Designing a nanobody against an HD domain-containing protein

The target is an HD domain-containing protein from Acidobacteriota, and the sequence used may be just one domain of it. The site is a mostly helical surface, bordered by loops, where hydrophobic side chains lie among charged ones, many of them acidic.

Target: MALHHHGDVGEASYATVPHMVRIYSKLGVFDWHAFAIVACIELCRGERDNPPLPRWLEEDYSRAIHELAETGISQFLQLKDVEDVRAVLSILAIAKGARLHAKFLLEFTDDELLELESKL

Starting nanobody: QVQLQESGGGLVQAGGSLRLSCAASGRTLSTHSMGWFRKAPGKEREFVAAIFRVTGVIYYADSVKGRFAFSRDNAKNTVYLQMNSLKPEDTAVYYCVALFFGRGSVRSPGAYDYWGQGTQVTVSS

The two are predicted to dock like this:
């Protein structure tokens, strides 16, 4: 099953986060999709049409995000691609509550950030 | 796999309006930034507009700002391009495109993994 099918944002998507993190923590190799998809689910969770995180899932969901952040830290200095760096930084920002920074880290290339900057 | 189907093209007089639609397969709008490119005879593919998946930011080409409006309807898994004040130079095949969020620049045609088949827009003078 392609990982982008697991990227839907809703209660089913929230419930898959601990499972995805558990699976990826066992791989032993870096996987951009694990970071990007979890970041997207969390950053979109507050959108108007998306349901709230269920109470029964709160602890496992939060733990999964922090576990993914720890995995990202362990591999961070060995990353070569800017997109990989941005995805890990986005998860770290999420884990520390810096959500707006996490959105920008996840989604914008350098040129796109320069374009935004030019409009300030 | 992502499949994109455009509709709404046609012939219109200068100054007129058209609304393009792009129906996306599956849950594409949940995981992709969406955009529109166009190709006129003798010209390279030109960026028209894109909406970023996570931030919701919309970029327009300078040539269409103020005349075109990009929108999406997540419930219908569809994006729209409302084209107003059309000019003969807007004549082109318009392509709906999808880019997995964070995987490249929305203005770059080479970044997009998925392209629709295109819909012809012809603006007569």
């Amino acid at each position: 099953m392609a990982l982008h099918h697991h990227g839907d944002v809703g209660e089913a998507s929230y419930a898959t986060v601990p499972h995805m993190v558990r699976i990826y923590s066992k791989l032993g190799v870096f996987d951009w999709h694990a970071f990007a998809i979890v970041a997207c689910i969390e950053l979109c969770r507050g959108e108007r049409d998306n349901p709230p995180l269920p109470r029964w899932l709160e602890e496992d969901y939060s733990r999964a995000i922090h576990e993914l952040a720890e995995t990202g830290i362990s591999q961070f200095l060995q990353l070569k691609d800017v997109e990989d760096v941005r995805a890990v930084l986005s998860i770290l920002a999420i884990a520390k509550g810096a959500r707006l920074h996490a959105k920008f880290l996840l989604e914008f290339t350098d040129d796109e950030l320069l374009e935004l900057e030019s409009k300030l | 796999q992502v499949q994109l189907q455009e509709s709404g093209g046609g012939l219109v007089q200068a100054g007129g309006s058209l609304r393009l639609s792009c129906a996306a397969s599956g849950r594409t709008l949940s995981t992709h930034s969406m955009g529109w490119f166009r190709k006129a005879p003798g010209k390279e593919r030109e960026f028209v507009a894109a909406i970023f998946r996570v931030t919701g930011v919309i970029y327009y080409a300078d040539s269409v700002k103020g005349r075109f409006a990009f929108s999406r309807d997540n419930a219908k898994n569809t994006v729209y391009l409302q084209m107003n004040s059309l000019k003969p130079e807007d004549t082109a095949v318009y392509y709906c495109v999808a880019l997995f969020f964070g995987r490249g620049s929305v203005r770059s045609p080479g970044a997009y993994d998925y392209w629709g088949q295109g819909t012809q827009v012809t603006v007569s003078s």

Numbering runs sequentially along each chain and follows no antibody scheme. All structures and outcomes here come from a predictive model's assessment of the interface, not from experiment. Each design mutates the parent, meaning the best nanobody so far, and is compared with it.

Problem: What happens when Tyr59 in CDR2 becomes His?

Solution: The modelled interface deteriorates sharply. Tyr59 lies against the target's Glu112, Glu115 and Leu116 and hydrogen-bonds to the Glu112 backbone. With His there is no reliable pose. The smaller, more polar ring may cover this patch poorly.

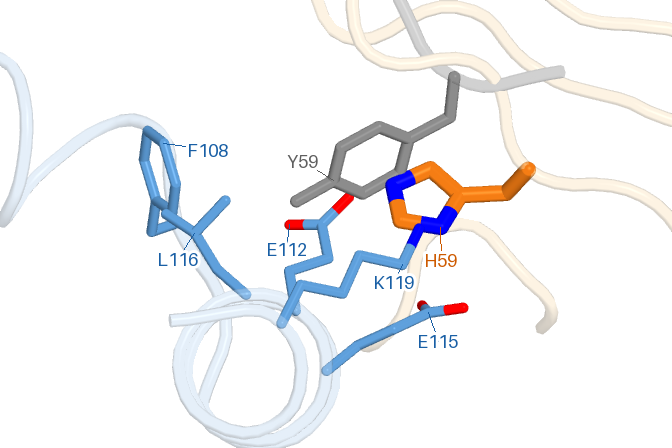
Tyr59 to His near the target's Glu112, Glu115 and Leu116, with the old side chain gray, the new one orange and target residues blue. These views use one predicted model apiece and draw its polar contacts as dashes; the text counts only contacts that most of the models share.

Problem: How does Arg53 to Gly, also in CDR2, fare?

Solution: It underperforms in silico. Arg53 forms a salt bridge with the target's Glu47 and a backbone hydrogen bond to Glu107. The model cannot place the mutant with confidence, but Gly necessarily gives up the charge pair and may loosen the loop.

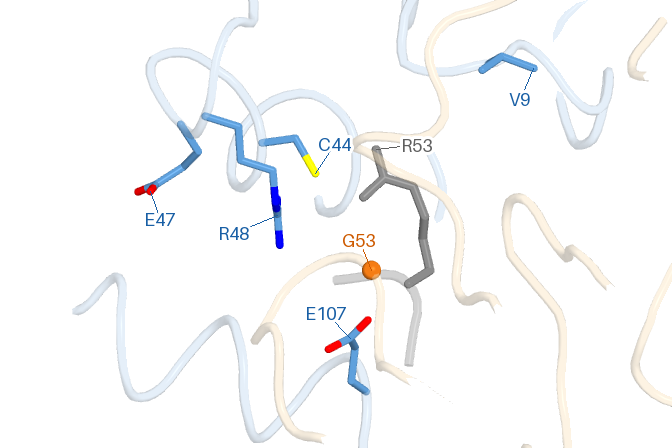
Arg53 to Gly, with the target's Cys44, Glu47 and Glu107.

Problem: What does Arg103 to Tyr do in CDR3?

Solution: The design is much less likely to bind, by the model. Arg103 rests on the target's Trp32, and the mutant's pose is uncertain. A flexible, positive side chain may suit that indole ring better than a rigid, neutral one.

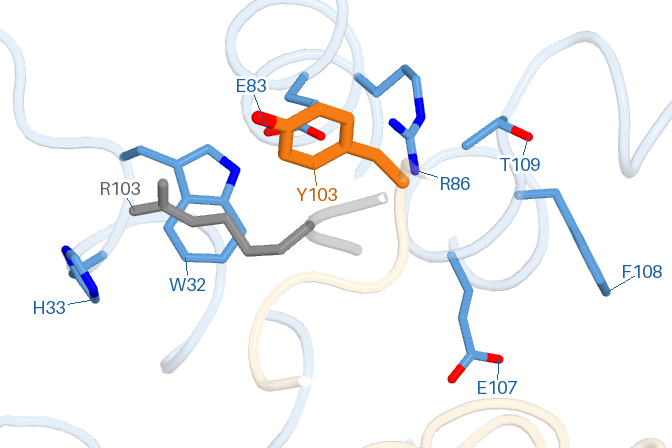
Arg103 to Tyr, laid onto the parent's pose, near the target's Trp32, Glu83 and Arg86.

Problem: Does Val54 to Glu, in CDR2, help or hurt?

Solution: It is expected to hurt badly. Val54 nestles against the target's Leu43, Lys103 and Glu107, with a backbone hydrogen bond to Glu107. No dependable pose emerges for Glu, perhaps because it puts a negative charge in a partly hydrophobic hollow beside another acid.

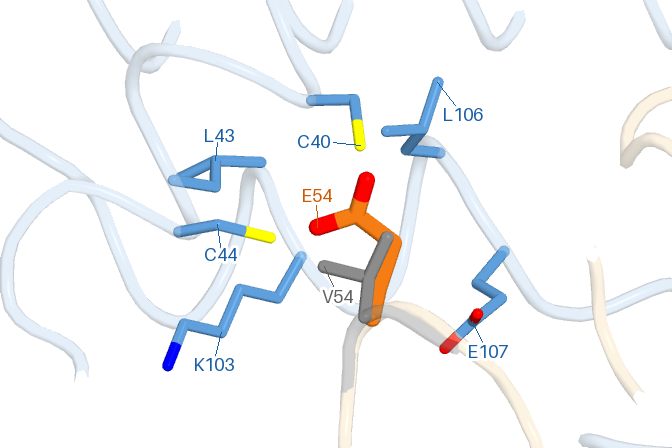
Val54 to Glu, laid onto the parent's pose, among the target's Leu43, Lys103 and Glu107.

Problem: What if Phe52 to Leu accompanies Arg53 to Gly in CDR2?

Solution: The pair is inferior by the score. Phe52 normally covers the target's Glu107, Phe108 and Glu112, while Arg53 pairs with Glu47. The mutant's placement is unresolved. Since Gly53 alone is already a setback, this says little about Leu52.

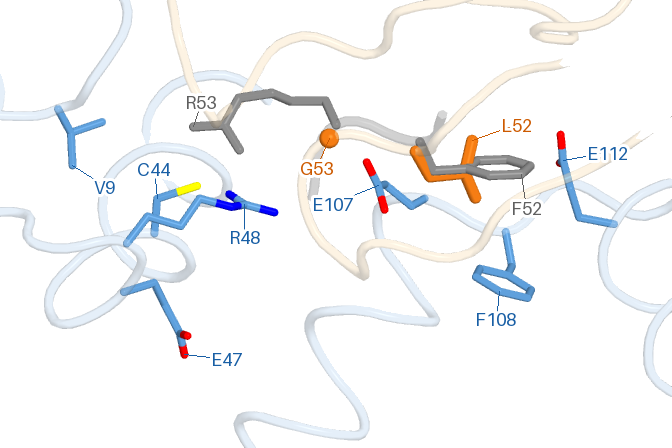
Phe52 to Leu and Arg53 to Gly, with the target's Glu47, Glu107, Phe108 and Glu112.

Problem: How do Ser30 to Tyr in CDR1 and Val54 to Ile fare together?

Solution: The modelled interface improves, and this design becomes the parent. Ser30 only grazes the target, whereas Tyr reaches its Val9. Ile54 keeps the contacts of Val and adds the target's Cys40 and Leu106. Both plausibly fill spare hydrophobic space, but their contributions cannot be separated.

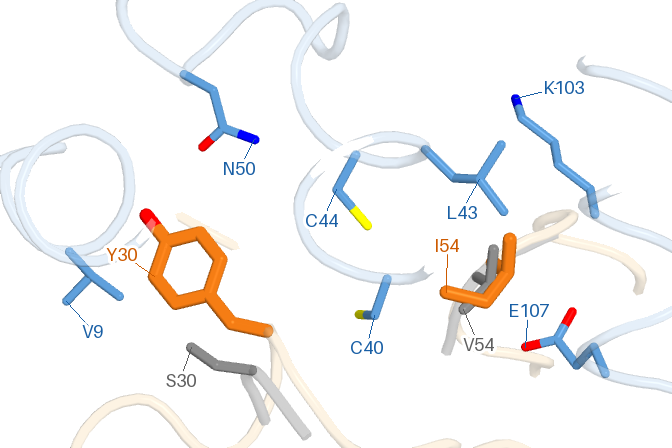
Ser30 to Tyr and Val54 to Ile, with the target's Val9, Cys40, Leu43 and Glu107.

Problem: What follows from Phe52 to Trp?

Solution: The design underperforms by a wide margin in silico and has no trustworthy pose. The space that Phe occupies against the target's Glu107, Phe108 and Glu112 may be too tight for a double ring.

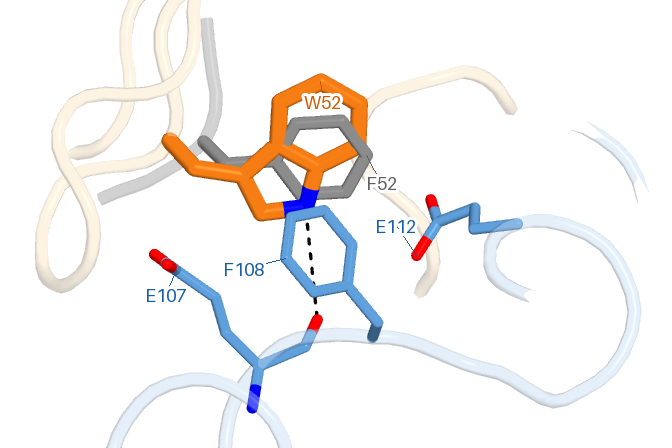
Phe52 to Trp beside the target's Glu107, Phe108 and Glu112.

Problem: What is the effect of Ser105 to Asn in CDR3?

Solution: The score is essentially unchanged, so the parent stays. Ser105 only brushes the target's Thr109 and Glu112, while Asn settles against Glu112. Elsewhere, the binder's Ser33 gains a hydrogen bond to the target's Glu107, but its Arg107 nears the target's like-charged Lys119. These shifts may offset each other.

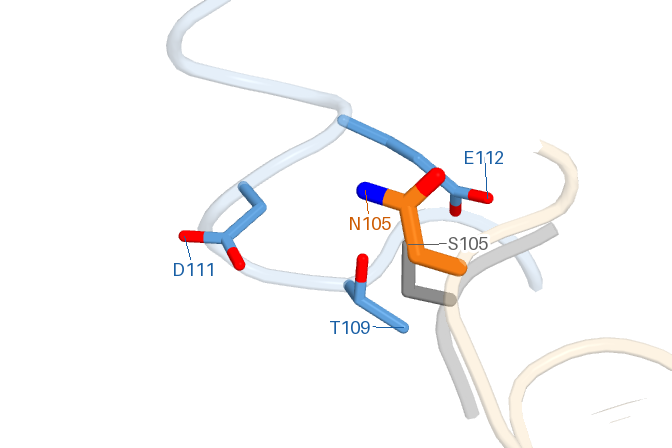
Ser105 to Asn near the target's Thr109 and Glu112.

Problem: What happens when Tyr59 becomes Phe?

Solution: The design is superior by the score, and Phe59 is carried forward. The ring still lies on the target's Glu112, Glu115 and Leu116, although the hydrogen bond to the Glu112 backbone is gone. Taken with the His result, this suggests that a hydrophobic ring matters more here than a polar group.

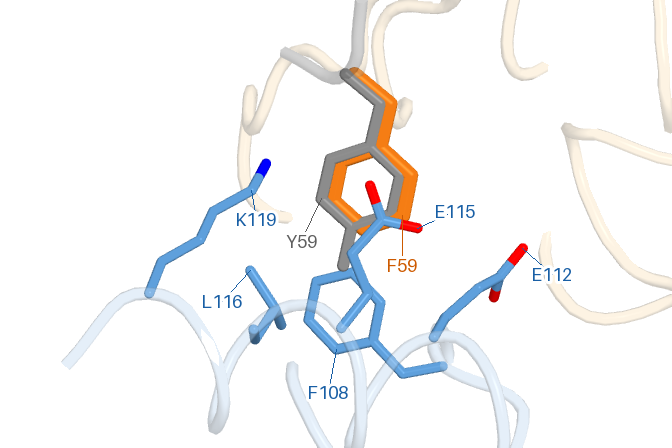
Tyr59 to Phe against the target's Glu112, Glu115 and Leu116.

Problem: How does Tyr30 to Lys fare alongside Phe52 to Ala?

Solution: The modelled interface deteriorates. Tyr30 contacts the target's Val9 and Cys44 in the parent, but Lys merely skims nearby loops. Ala52 still touches the target's Glu107 and Phe108 but loses Glu112. Either missing ring could be responsible.

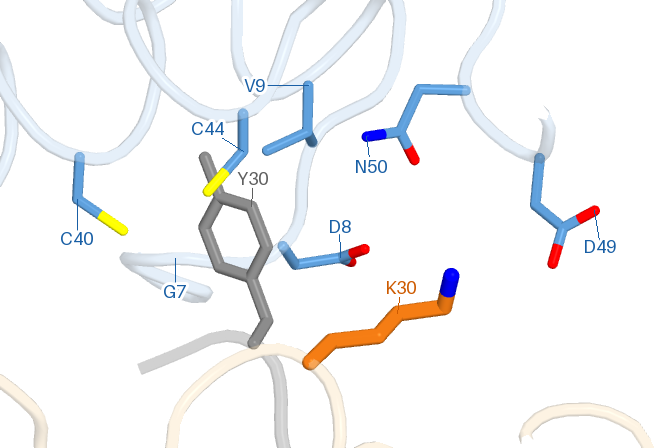
Tyr30 to Lys near the target's Asp8, Val9, Cys44 and Asn50.

Problem: What does Phe101 to Met do in CDR3?

Solution: This design outperforms the parent in silico and replaces it. Phe sits on the target's Ala36, Cys40 and Leu106, and Met retains Ala36 and Cys40. The contacts do not explain the gain, though a flexible hydrophobic chain may fit the helix more comfortably.

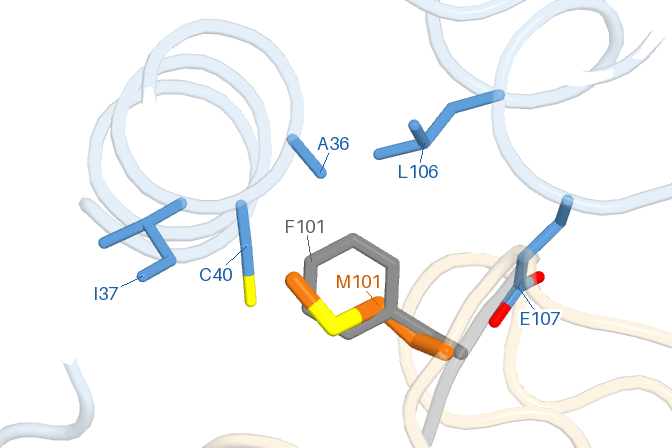
Phe101 to Met, with the target's Ala36, Cys40 and Leu106.

Problem: What if Phe59 returns to Tyr while Val106 in CDR3 becomes Tyr?

Solution: Binding is far less likely, by the model. Tyr59 regains its hydrogen bond to the target's Glu112 backbone. Tyr106 keeps the backbone bond that Val makes to Glu112, leans on that residue and hydrogen-bonds to Glu115. The added bonds do not account for the drop. Undoing Phe59 probably contributes, and the two rings may crowd the same helix.

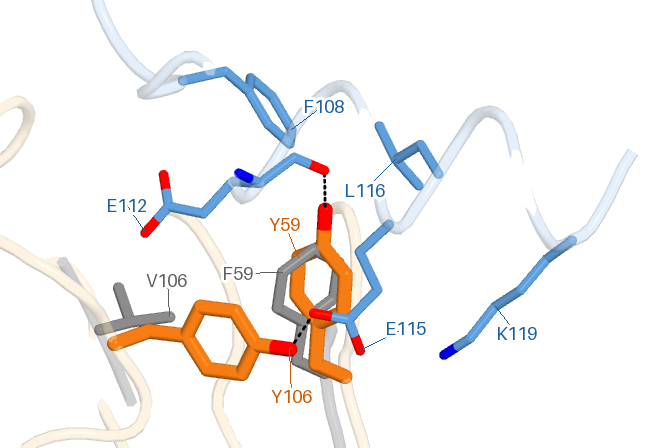
Phe59 to Tyr and Val106 to Tyr, with the target's Phe108, Glu112, Glu115 and Leu116.

Problem: Does Ser33 to Asn, in CDR1, help or hurt?

Solution: It is expected to help, and it joins the parent. Both side chains make only glancing contact with the target's Glu107, so the effect appears indirect. The binder's Arg53 gains a salt bridge to the target's Asp8, which framework Asn74 now also touches, and the binder's Gly102 backbone hydrogen-bonds to the target's Arg86.

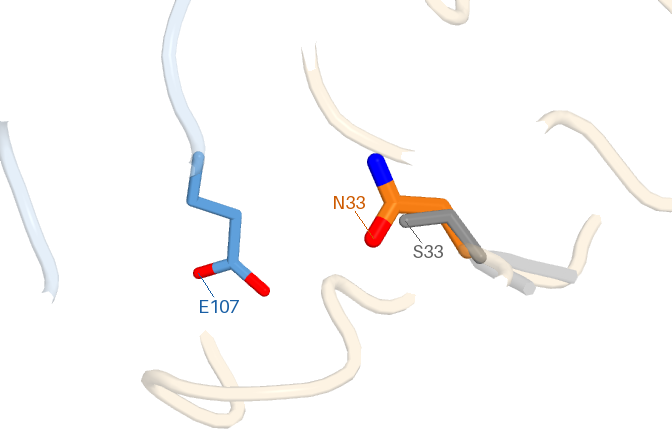
Ser33 to Asn near the target's Glu107.

Problem: How do Phe52 to Leu and Ile54 to Pro fare together?

Solution: They are greatly inferior by the score. Leu52 loses the target's Glu112, and Pro54 loses Cys40 and the backbone hydrogen bond to Glu107. The pose shifts, taking the binder's Tyr30 off the target's Asp8, Val9 and Cys40. Proline has no amide hydrogen to donate, which makes it a suspect, but neither mutation is tested alone.

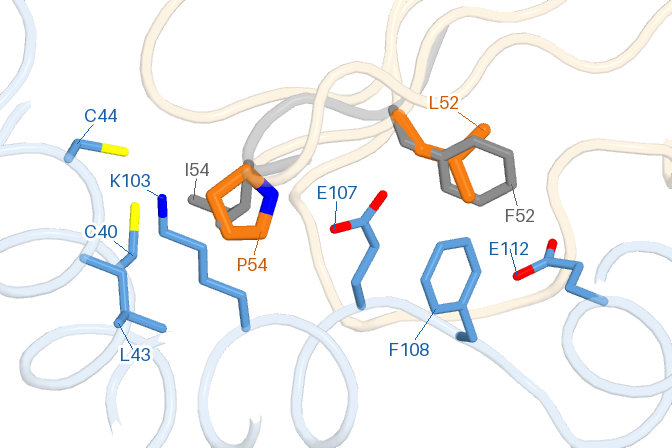
Phe52 to Leu and Ile54 to Pro, with the target's Cys40, Glu107, Phe108 and Glu112.

Problem: What comes of Val106 to Lys?

Solution: The design underperforms in silico. Lys keeps the backbone bond to the target's Glu112, adds a salt bridge with it and hydrogen-bonds to the Glu107 backbone. However, the binder's Gly102 loses its bond to the target's Arg86. The longer side chain may displace CDR3, though the contacts leave the cause unclear.

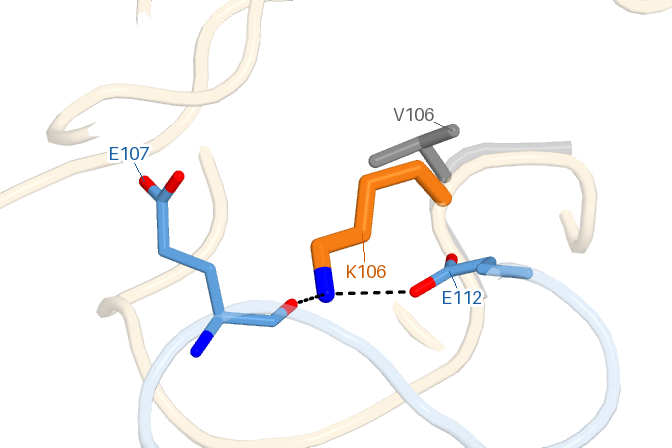
Val106 to Lys beside the target's Glu107 and Glu112.

Problem: What about Thr55 to Asn in CDR2, together with Val106 to Asp?

Solution: The modelled interface deteriorates severely, leaving no credible pose. In the parent, Thr55 touches the target's Phe104 and Phe108 and hydrogen-bonds to Glu107 through both backbone and side chain. Asn may disturb that fit, and Asp106 may be repelled by the target's Glu112. Either could explain the result.

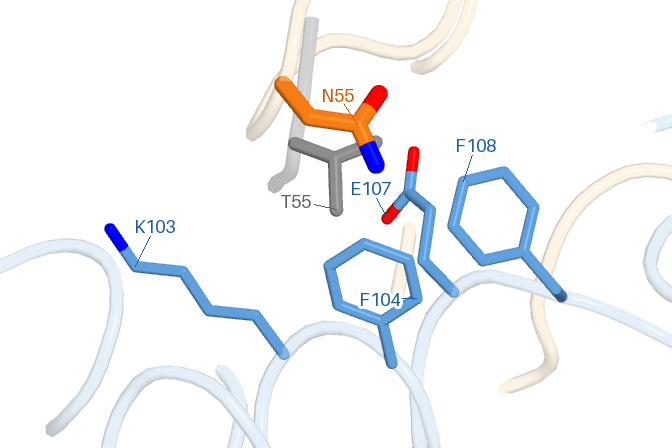
Thr55 to Asn, with the target's Phe104, Glu107 and Phe108.

The best design overall carries Ser30 to Tyr, Ser33 to Asn, Val54 to Ile, Tyr59 to Phe and Phe101 to Met. It is far superior to the start by the score, and its interface is predicted with confidence.

Final nanobody: QVQLQESGGGLVQAGGSLRLSCAASGRTLYTHNMGWFRKAPGKEREFVAAIFRITGVIFYADSVKGRFAFSRDNAKNTVYLQMNSLKPEDTAVYYCVALFMGRGSVRSPGAYDYWGQGTQVTVSS

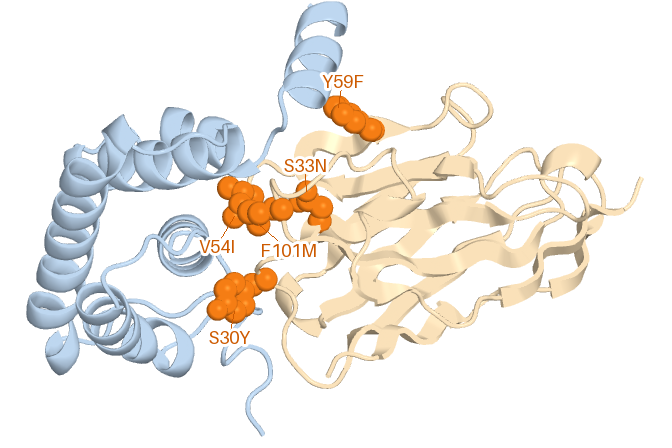
The final complex, with the target pale blue, the binder pale orange and side chains that differ from the start as orange spheres.

The predictions favor a CDR2 anchored on the target's Glu107 by hydrogen bonds from binder positions 53 to 55. That loop does best with Phe52 and Thr55 against the target's Phe108, Arg53 pairing with Asp8 and Glu47, a branched hydrophobic residue at 54 by Leu43, and Phe59 over Leu116. In CDR1, the preferred design has Tyr30 reaching the target's Val9 and Asn33 apparently acting indirectly. In CDR3, the model favors flexible, hydrophobic Met101 on the target's Cys40, Arg103 on Trp32, and a compact Val106 whose backbone bonds to Glu112.

The predictions disfavor Trp at binder position 52, Gly at 53, Glu at 54, His at 59, Tyr at 103 and Lys at 106. Pro54, Asn55, and Tyr or Asp at 106 also warrant caution, though they appear only in combinations. Despite the site's many acids, added salt bridges and hydrogen bonds do not reliably help in the model, which more often favors well-fitted hydrophobic side chains around the existing polar anchors.